The target was a DUF1292 domain-containing protein from Bacillaceae. The site combined strands and a helix bearing aromatic side chains with loops rich in acidic residues.

Target sequence: MSKPLELDGAKVLVFTKNDTTKLLMVFEEEEGSPREVPITALAIAEYDNDDRFYLFLCDKDWEVQADYLFDSVEESMHFAAKEFGIFEKEWSV

Starting antibody Fv: VH: QVQLQESGPGLVAPSQSLSITCTVSGFSLKFAEVNWVRQPPGKGLEWLGMIDGLDTKGYNSALKSRLSISKDNSKSQVFLKMNSLHTDDTARYYCARLIHRAMAYWGQGTTLTVSS VL: DIVLTQSPASLSASVGETVTITCRASGNIGNLLAWYQQKQGKSPQLLVYSASNLADGVPSRFSGSGSGTQYSLKINSLQPEDFGSYYCQHTLNTPYTFGGGTKLEIK

Here is the predicted structure of the unmutated complex.
């Protein structure tokens, strides 16, 4: 399993395992065949020349599907715990 | 699939207020950032404002005293409100979903004409 | 506010030519620079994000480059469908300002 060093041009500081057996969020289409865009990993990343932190919601291929912006890594992790049940032990450097 | 569709009044008198609705599908507003952009006839794109999944809002510096953005997650709708309309506010108004820190999906836009 | 200065404002070129459009930022935007194409009468479409990443479905004849305050969009071997307007935008801090645009016309 590859460590993401960079996502969408941001340096990855910490990340979760990308585990397709533990879906964090799923998008569905209403018409025709259902289409899912499962979120299977999180990362916290920082852009150059920015002192804020992005929580990236990623799919199985580490493609960023959504983000949240926080003033600190601690706030980002708190949100991940609250919204996704992702606690401190699940983050790797 | 991701879709955004703007709807608004079309024609409004000067000094009145505008309300445009962006109805979205294929994603949840709880997690997503939506941006508003306008384009006056024959001119370029002008960013108006945004609302993200945490209800954080940002506005165009020159327009912020007249703008308000809100949303209803349960209805999959984002609202743009603008007070004290001028004829210079005549434009096509777009909503767009931000992915990759860029406007990845755009609505078709809705035209607002401000005229007496 | 960060100002994006796009050049040229308009450009005429023939099918098969290679063109370059530039975008200069008034401050370092950390590669948070996107390029959009807008065809006559249509909504803008994302071409490039994070300065150099092609959006899904964008032909490889498009490429973005640059860093800091200077960015470029290059279109190799122009096709008939490439004519239209092009805009850069940053998303470092609100307001997420656009460049003034470049109209690419057929010669």
């Amino acid at each position: 399993m590859s460590k993401p060093l960079e996502l969408d041009g941001a340096k990855v500081l910490v990340f979760t395992k990308n585990d397709t057996t533990k879906l964090l969020m799923v998008f569905e289409e209403e018409e025709g065949s259902p289409r899912e865009v499962p979120i299977t990993a999180l990362a916290i990343a920082e852009y150059d020349n920015d002192d804020r932190f992005y929580l990236f919601l990623c799919d199985k291929d580490w493609e960023v599907q959504a983000d949240y912006l926080f003033d600190s890594v601690e706030e980002s992790m708190h949100f991940a715990a609250k919204e996704f049940g992702i606690f401190e032990k699940e983050w790797s450097v | 699939q991701v879709q955004l569709q703007e709807s608004g009044p079309g024609l409004v008198a000067p000094s009145q207020s505008l309300s445009i609705t962006c109805t979205v599908s294929g994603f949840s507003l709880k997690f997503a950032e939506v941006n508003w952009v306008r384009q006056p006839p024959g001119k370029g794109l002008e960013w108006l404002g945004m609302i993200d999944g945490l209800d954080t809002k940002g506005y165009n510096s020159a327009l912020k005293s007249r703008l308000s953005i809100s949303k209803d997650n349960s209805k999959s709708q984002v609202f743009l409100k603008m007070n004290s309309l001028h004829t210079d506010d005549t434009a096509r108004y777009y909503c767009a979903r931000l992915i990759h820190r860029a406007m990845a999906y755009w609505g078709q836009g809705t035209t607002l004409t401000v005229s007496s | 506010d960060i100002v994006l200065t796009q050049s040229p404002a308009s450009l005429s070129a023939s099918v098969g030519e290679t063109v370059t459009i530039t975008c200069r930022a008034s401050g370092n935007i950390g590669n948070l620079l996107a390029w959009y194409q807008q065809k006559q009468g249509k909504s803008p479409q994302l071409l490039v994000y994070s300065a150099s990443n092609l959006a899904d479905g964008v032909p490889s004849r498009f490429s973005g480059s640059g860093s800091g305050t200077q960015y470029s969009l290059k279109i190799n071997s122009l096709q008939p469908e490439d004519f239209g307007s092009y805009y850069c935008q940053h998303t470092l801090n609100t307001p997420y300002t656009f460049g003034g645009g470049t109209k690419l016309e057929i010669k």

Numbering is sequential along each chain; binder residues are marked VH or VL, and unmarked residues belong to the target. All structures and outcomes were model predictions, untested by experiment.

The first step combined VH L54V, VH H100N and VL N93D; predicted binding was greatly diminished. VH L54 had rested against Y68, F70 and F79, VH H100 had hydrogen-bonded to D8, and VL N93 had grazed R52. The mutant could not be placed reliably, leaving the cause unresolved, and the starting design remained the parent sequence.

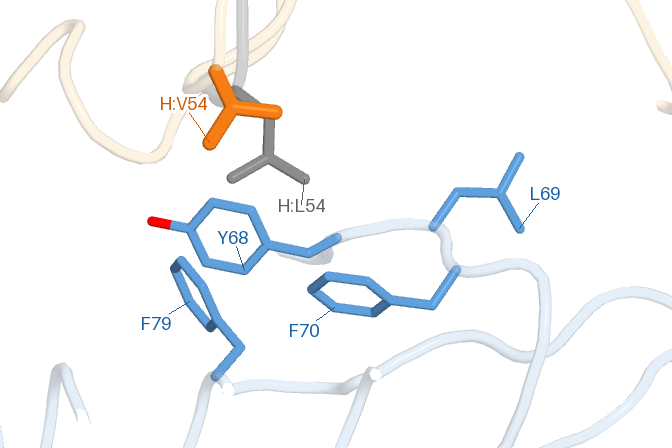
VH L54V overlaid on the earlier pose near Y68, F70 and F79, with the old side chain gray, the new one orange and target residues blue. Here and below, any dashes link polar atoms that lie close in one sampled model; some don't hold up in repeat predictions, and the text doesn't count them.

When VH G26S, VH K30R and VL L92F were made, binding was predicted to be better, and all three entered the parent sequence. VL F92 kept leucine's packing on D50 and backbone hydrogen bond to R52. VH position 26 remained peripheral, and VH R30 lost the backbone bond to Y68, while VH S28 gained one to E36. These contacts did not clearly explain the gain.

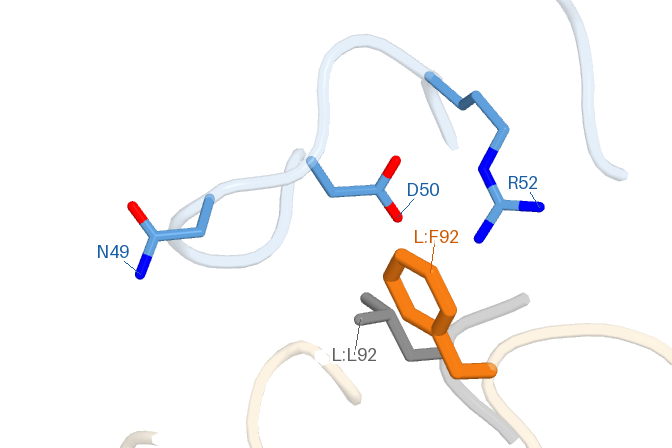
VL L92F beside N49, D50 and R52.

VH I99K with VL N53K appeared to improve modelled binding, and both were carried forward. The old side chains had scarcely reached the target. Now VH K99 formed a salt bridge with E63 and packed against Q65, while VL K53 paired with E6 and lay against D8. Positive charge probably suited these acidic loops, although neither lysine was tested alone.

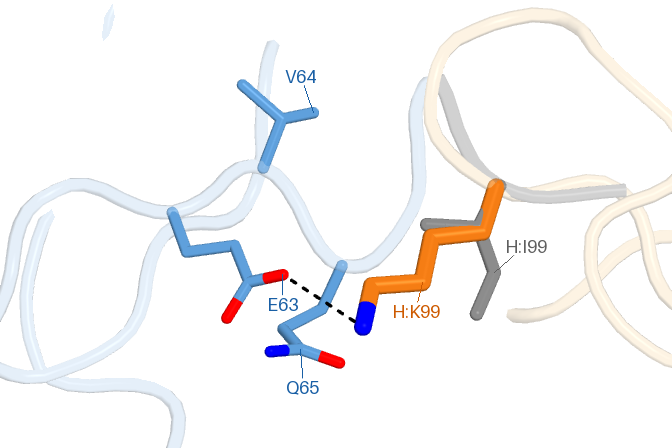
VH I99K beside E63, V64 and Q65.

Given VH L54T, predicted binding stayed about level, and leucine was retained. Threonine still contacted Y68 and F79 but missed F70, suggesting that this contact contributed little.

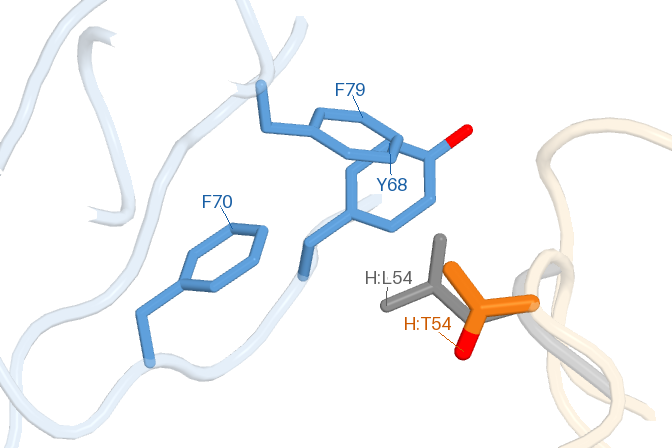
VH L54T beside Y68, F70 and F79.

The next step paired VL L32G with VL K53R; computed binding was sharply diminished. Arginine preserved the E6 salt bridge, but glycine gave up leucine's packing on Y47, and VH K99 and VH H100 lost contact with E63. Removing the nonpolar cover from the tyrosine ring was a plausible cause.

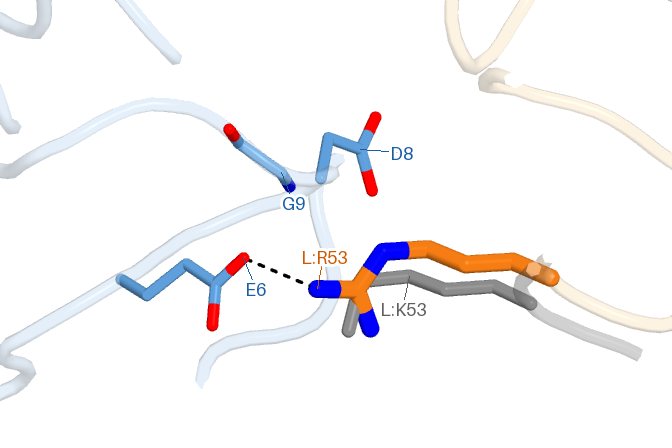
VL K53R beside E6, D8 and G9.

With the reversions VL K53N and VL F92L, binding was expected to be poorer. Leucine kept the D50 and R52 contacts, whereas neutral asparagine lost the E6 salt bridge and only brushed D8. The bridge from VH K99 to E63 also disappeared, so weaker charge pairing may have been responsible.

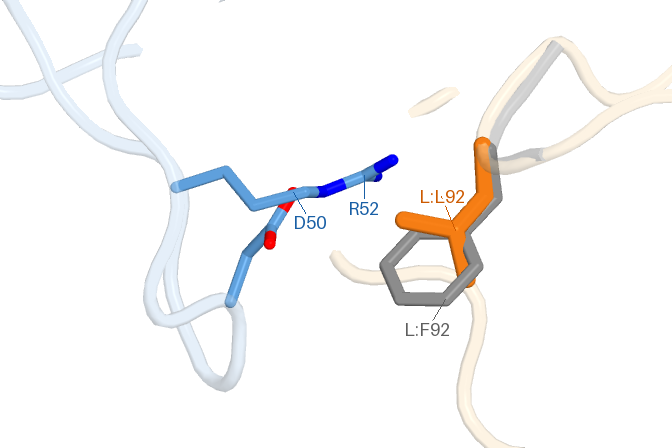
VL F92L beside D50 and R52.

VL L32W alone appeared to impair modelled binding severely. Leucine had fitted against Y47, but tryptophan yielded no dependable pose, perhaps because its double ring was too bulky for that space.

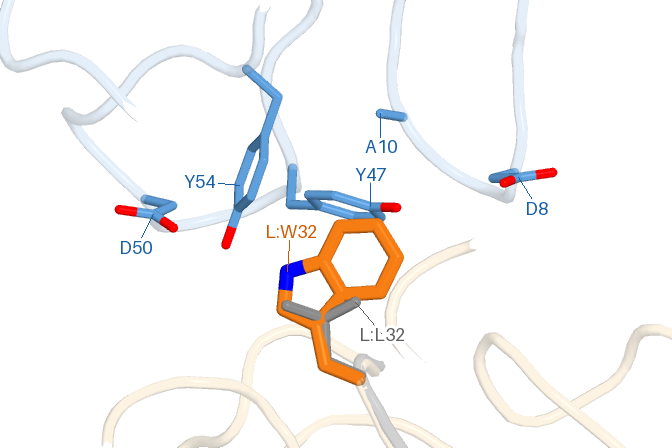
VL L32W overlaid on the earlier pose near D8, Y47 and Y54.

Predicted binding, given VL L32S and VL K53R, dropped steeply. Small, polar serine hardly reached Y47; arginine again paired with E6, and VH K99 again lost E63. Poor packing on Y47 fitted both this result and the glycine result, although their shared arginine could not be ruled out.

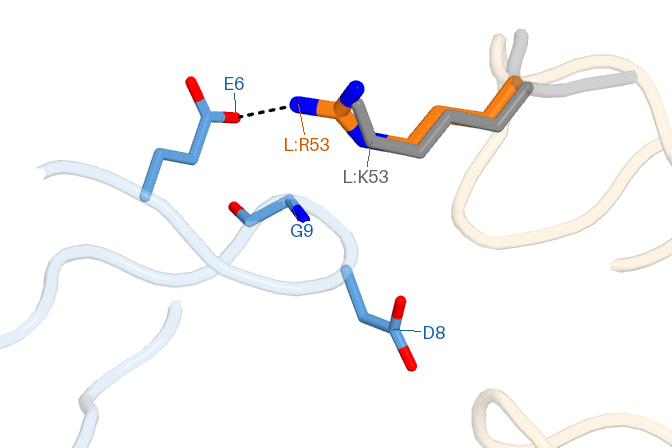
VL K53R near E6, D8 and G9.

Another mutant carried VH F31Y, VH R101S and VL F92L; predicted binding was greatly diminished. No reliable complex emerged. VH R101 had packed against Y47 and Y54 while forming a salt bridge with D67, and serine had neither the reach nor the charge to replace it. This was a likely cause, though the other mutations also altered contacting residues.

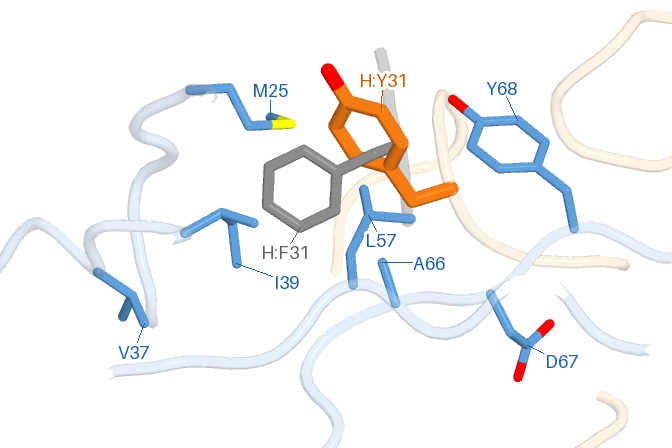
VH F31Y beside M25, L57 and Y68.

When VH A32F was made, binding was predicted to be better, and the mutation joined the parent sequence. Alanine had made no lasting contact, whereas phenylalanine packed against F27 and A66 on the target's strands. Covering this nonpolar surface apparently outweighed losses nearby, where VH K99 exchanged its E63 salt bridge for a hydrogen bond to Q65 and VH R97 released the Q65 backbone.

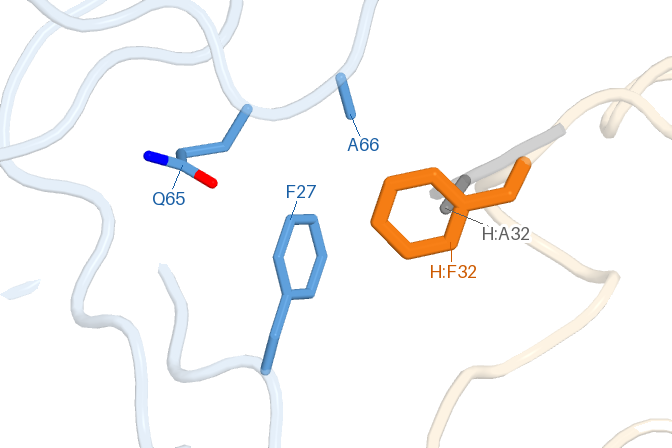
VH A32F beside F27, Q65 and A66.

Together, VH R30K, VL N28F and VL N31A appeared to impair computed binding. Lysine kept the backbone bond to Y68 but lacked the salt bridge that arginine by then made with E83. VL F28 packed against D48 and N49 but lost the backbone bond to N49, while VL position 31 had no stable contact either way. Either polar loss could have mattered.

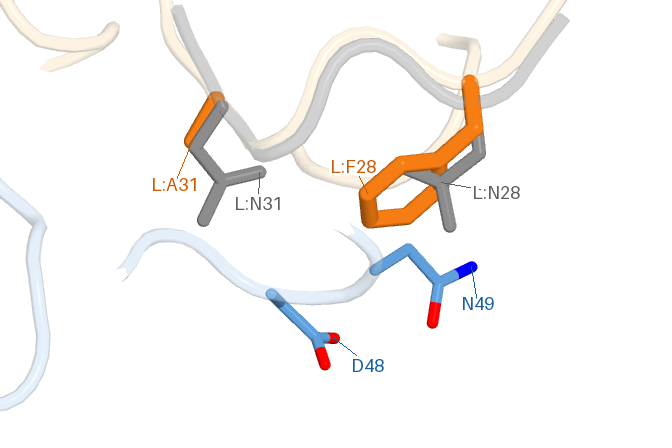
VL N28F and VL N31A near D48 and N49.

Given the reversions VH S26G and VL F92L, predicted binding dropped. VH position 26 only skimmed the target in both forms. Leucine retained the D50 and R52 contacts but lost phenylalanine's packing on N49, suggesting that the broader ring covered this loop better.

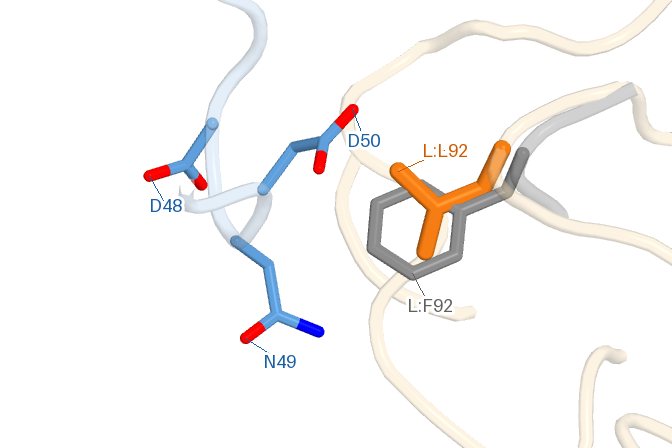
VL F92L beside D48, N49 and D50.

The following step isolated VH F31Y; predicted binding was roughly preserved, and the parent sequence stood. Tyrosine lost contact with Y68 but still lay against M25 and F27, so either ring seemed acceptable. This indirectly strengthened the case against VH R101S in the earlier triple mutant.

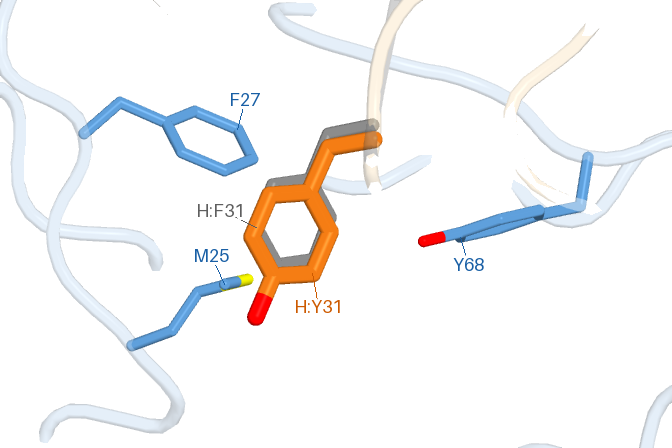
VH F31Y beside M25, F27 and Y68.

When VH F32N and VL F92Y were made, binding was expected to be poorer. Tyrosine held D50 and R52 but not N49, and asparagine gave up the packing on F27 and A66. The pose shifted and VH F31 also left F27, consistent with a polar side chain being ill suited to that hydrophobic patch.

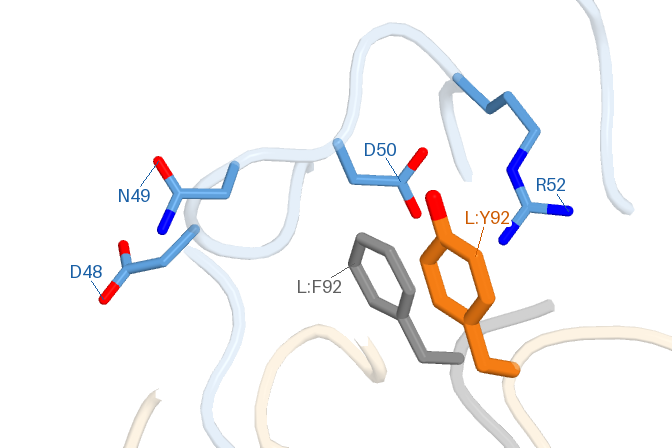
VL F92Y beside N49, D50 and R52.

VH F31S with VL Y49K appeared to impair modelled binding greatly. No trustworthy pose remained. Serine removed a ring that had contacted M25, F27 and Y68, whereas framework residue VL Y49 had merely grazed D8, making the VH mutation the likelier cause.

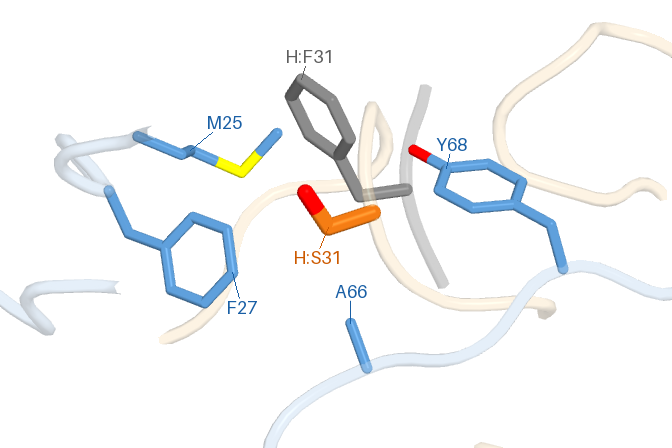
VH F31S beside M25, F27 and Y68.

Computed binding, given VL G30A and VL F92T, dropped sharply. Alanine gained packing on D48, but threonine kept only the backbone bond to R52, and VL K53 no longer packed against D8. Leaving N49 and D50 uncovered may have been costly, as may replacing a flexible loop glycine.

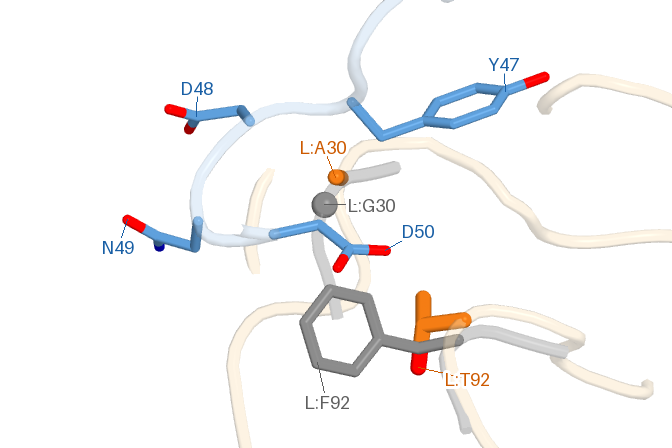
VL F92T and VL G30A near Y47, D48, N49 and D50.

A further step combined VH F31R, VH L54W and VL L32N; predicted binding was severely diminished. All three original residues had rested against target aromatic rings. Introducing charge, bulk and polarity at once probably disrupted that packing, but without a credible pose the effects could not be traced.

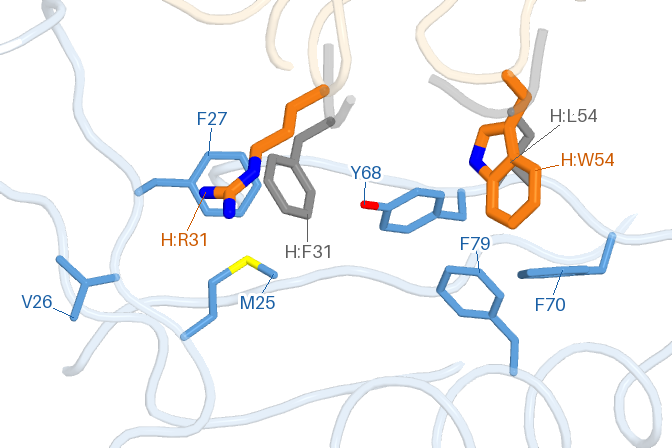
VH F31R and VH L54W near M25, F27, Y68, F70 and F79.

With VH L54V and VH R97H, binding was predicted to be poorer. Valine kept Y68 and F79 and lost F70, just as the tolerated threonine had, and neither residue at VH position 97 made a persistent contact. The contacts therefore left the decline unexplained.

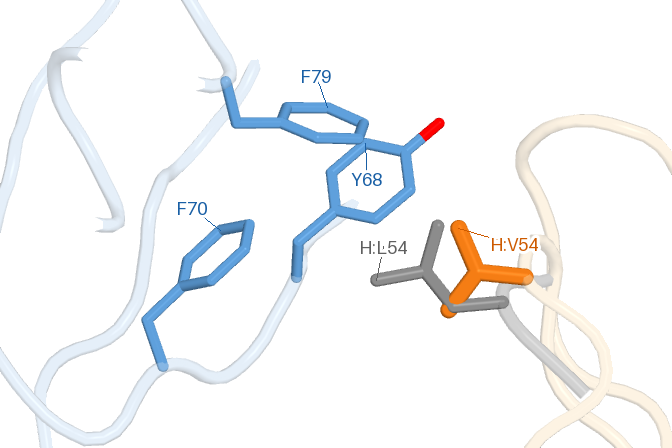
VH L54V beside Y68, F70 and F79.

The best design carried VH G26S, VH K30R, VH A32F, VH I99K, VL N53K and VL L92F. It was predicted to bind far better than the start, with a confidently modelled interface.

Final sequence: VH: QVQLQESGPGLVAPSQSLSITCTVSSFSLRFFEVNWVRQPPGKGLEWLGMIDGLDTKGYNSALKSRLSISKDNSKSQVFLKMNSLHTDDTARYYCARLKHRAMAYWGQGTTLTVSS VL: DIVLTQSPASLSASVGETVTITCRASGNIGNLLAWYQQKQGKSPQLLVYSASKLADGVPSRFSGSGSGTQYSLKINSLQPEDFGSYYCQHTFNTPYTFGGGTKLEIK

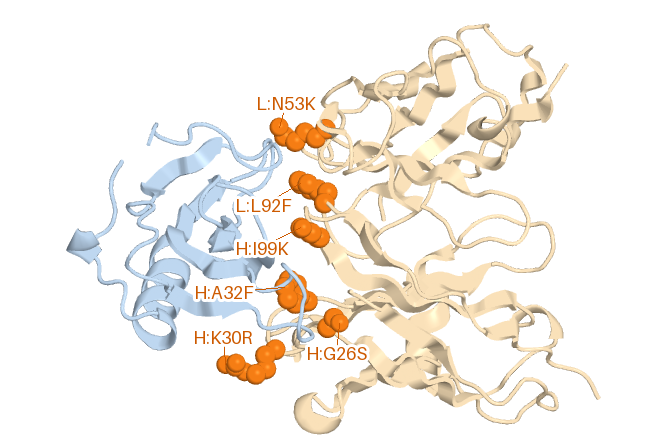
The final complex, with the target pale blue, the binder pale orange and side chains that differ from the start as orange spheres.

Overall, the predictions favored nonpolar cover for the target's aromatic surface: phenylalanine or tyrosine at VH 31 against M25 and F27, phenylalanine at VH 32 against F27 and A66, and leucine at VL 32 against Y47. VH 54 accepted leucine or threonine beside Y68 and F79, and designs fared best with phenylalanine at VL 92 over N49 and D50.

Around this packing they favored basic side chains facing acidic ones: VH R101 with D67, VH R30 with E83, VL K53 with E6, and VH K99 bonded to Q65 near E63. Hydrogen bonds from VH H100 to D8 and VL N28 to N49 accompanied them, although the evidence for all these polar positions came from combined mutations. The predictions argued against greatly shrinking or enlarging VL L32, placing small polar residues at VH 31, VH 32 or VL 92, and removing the positive charges that met the target's acidic residues.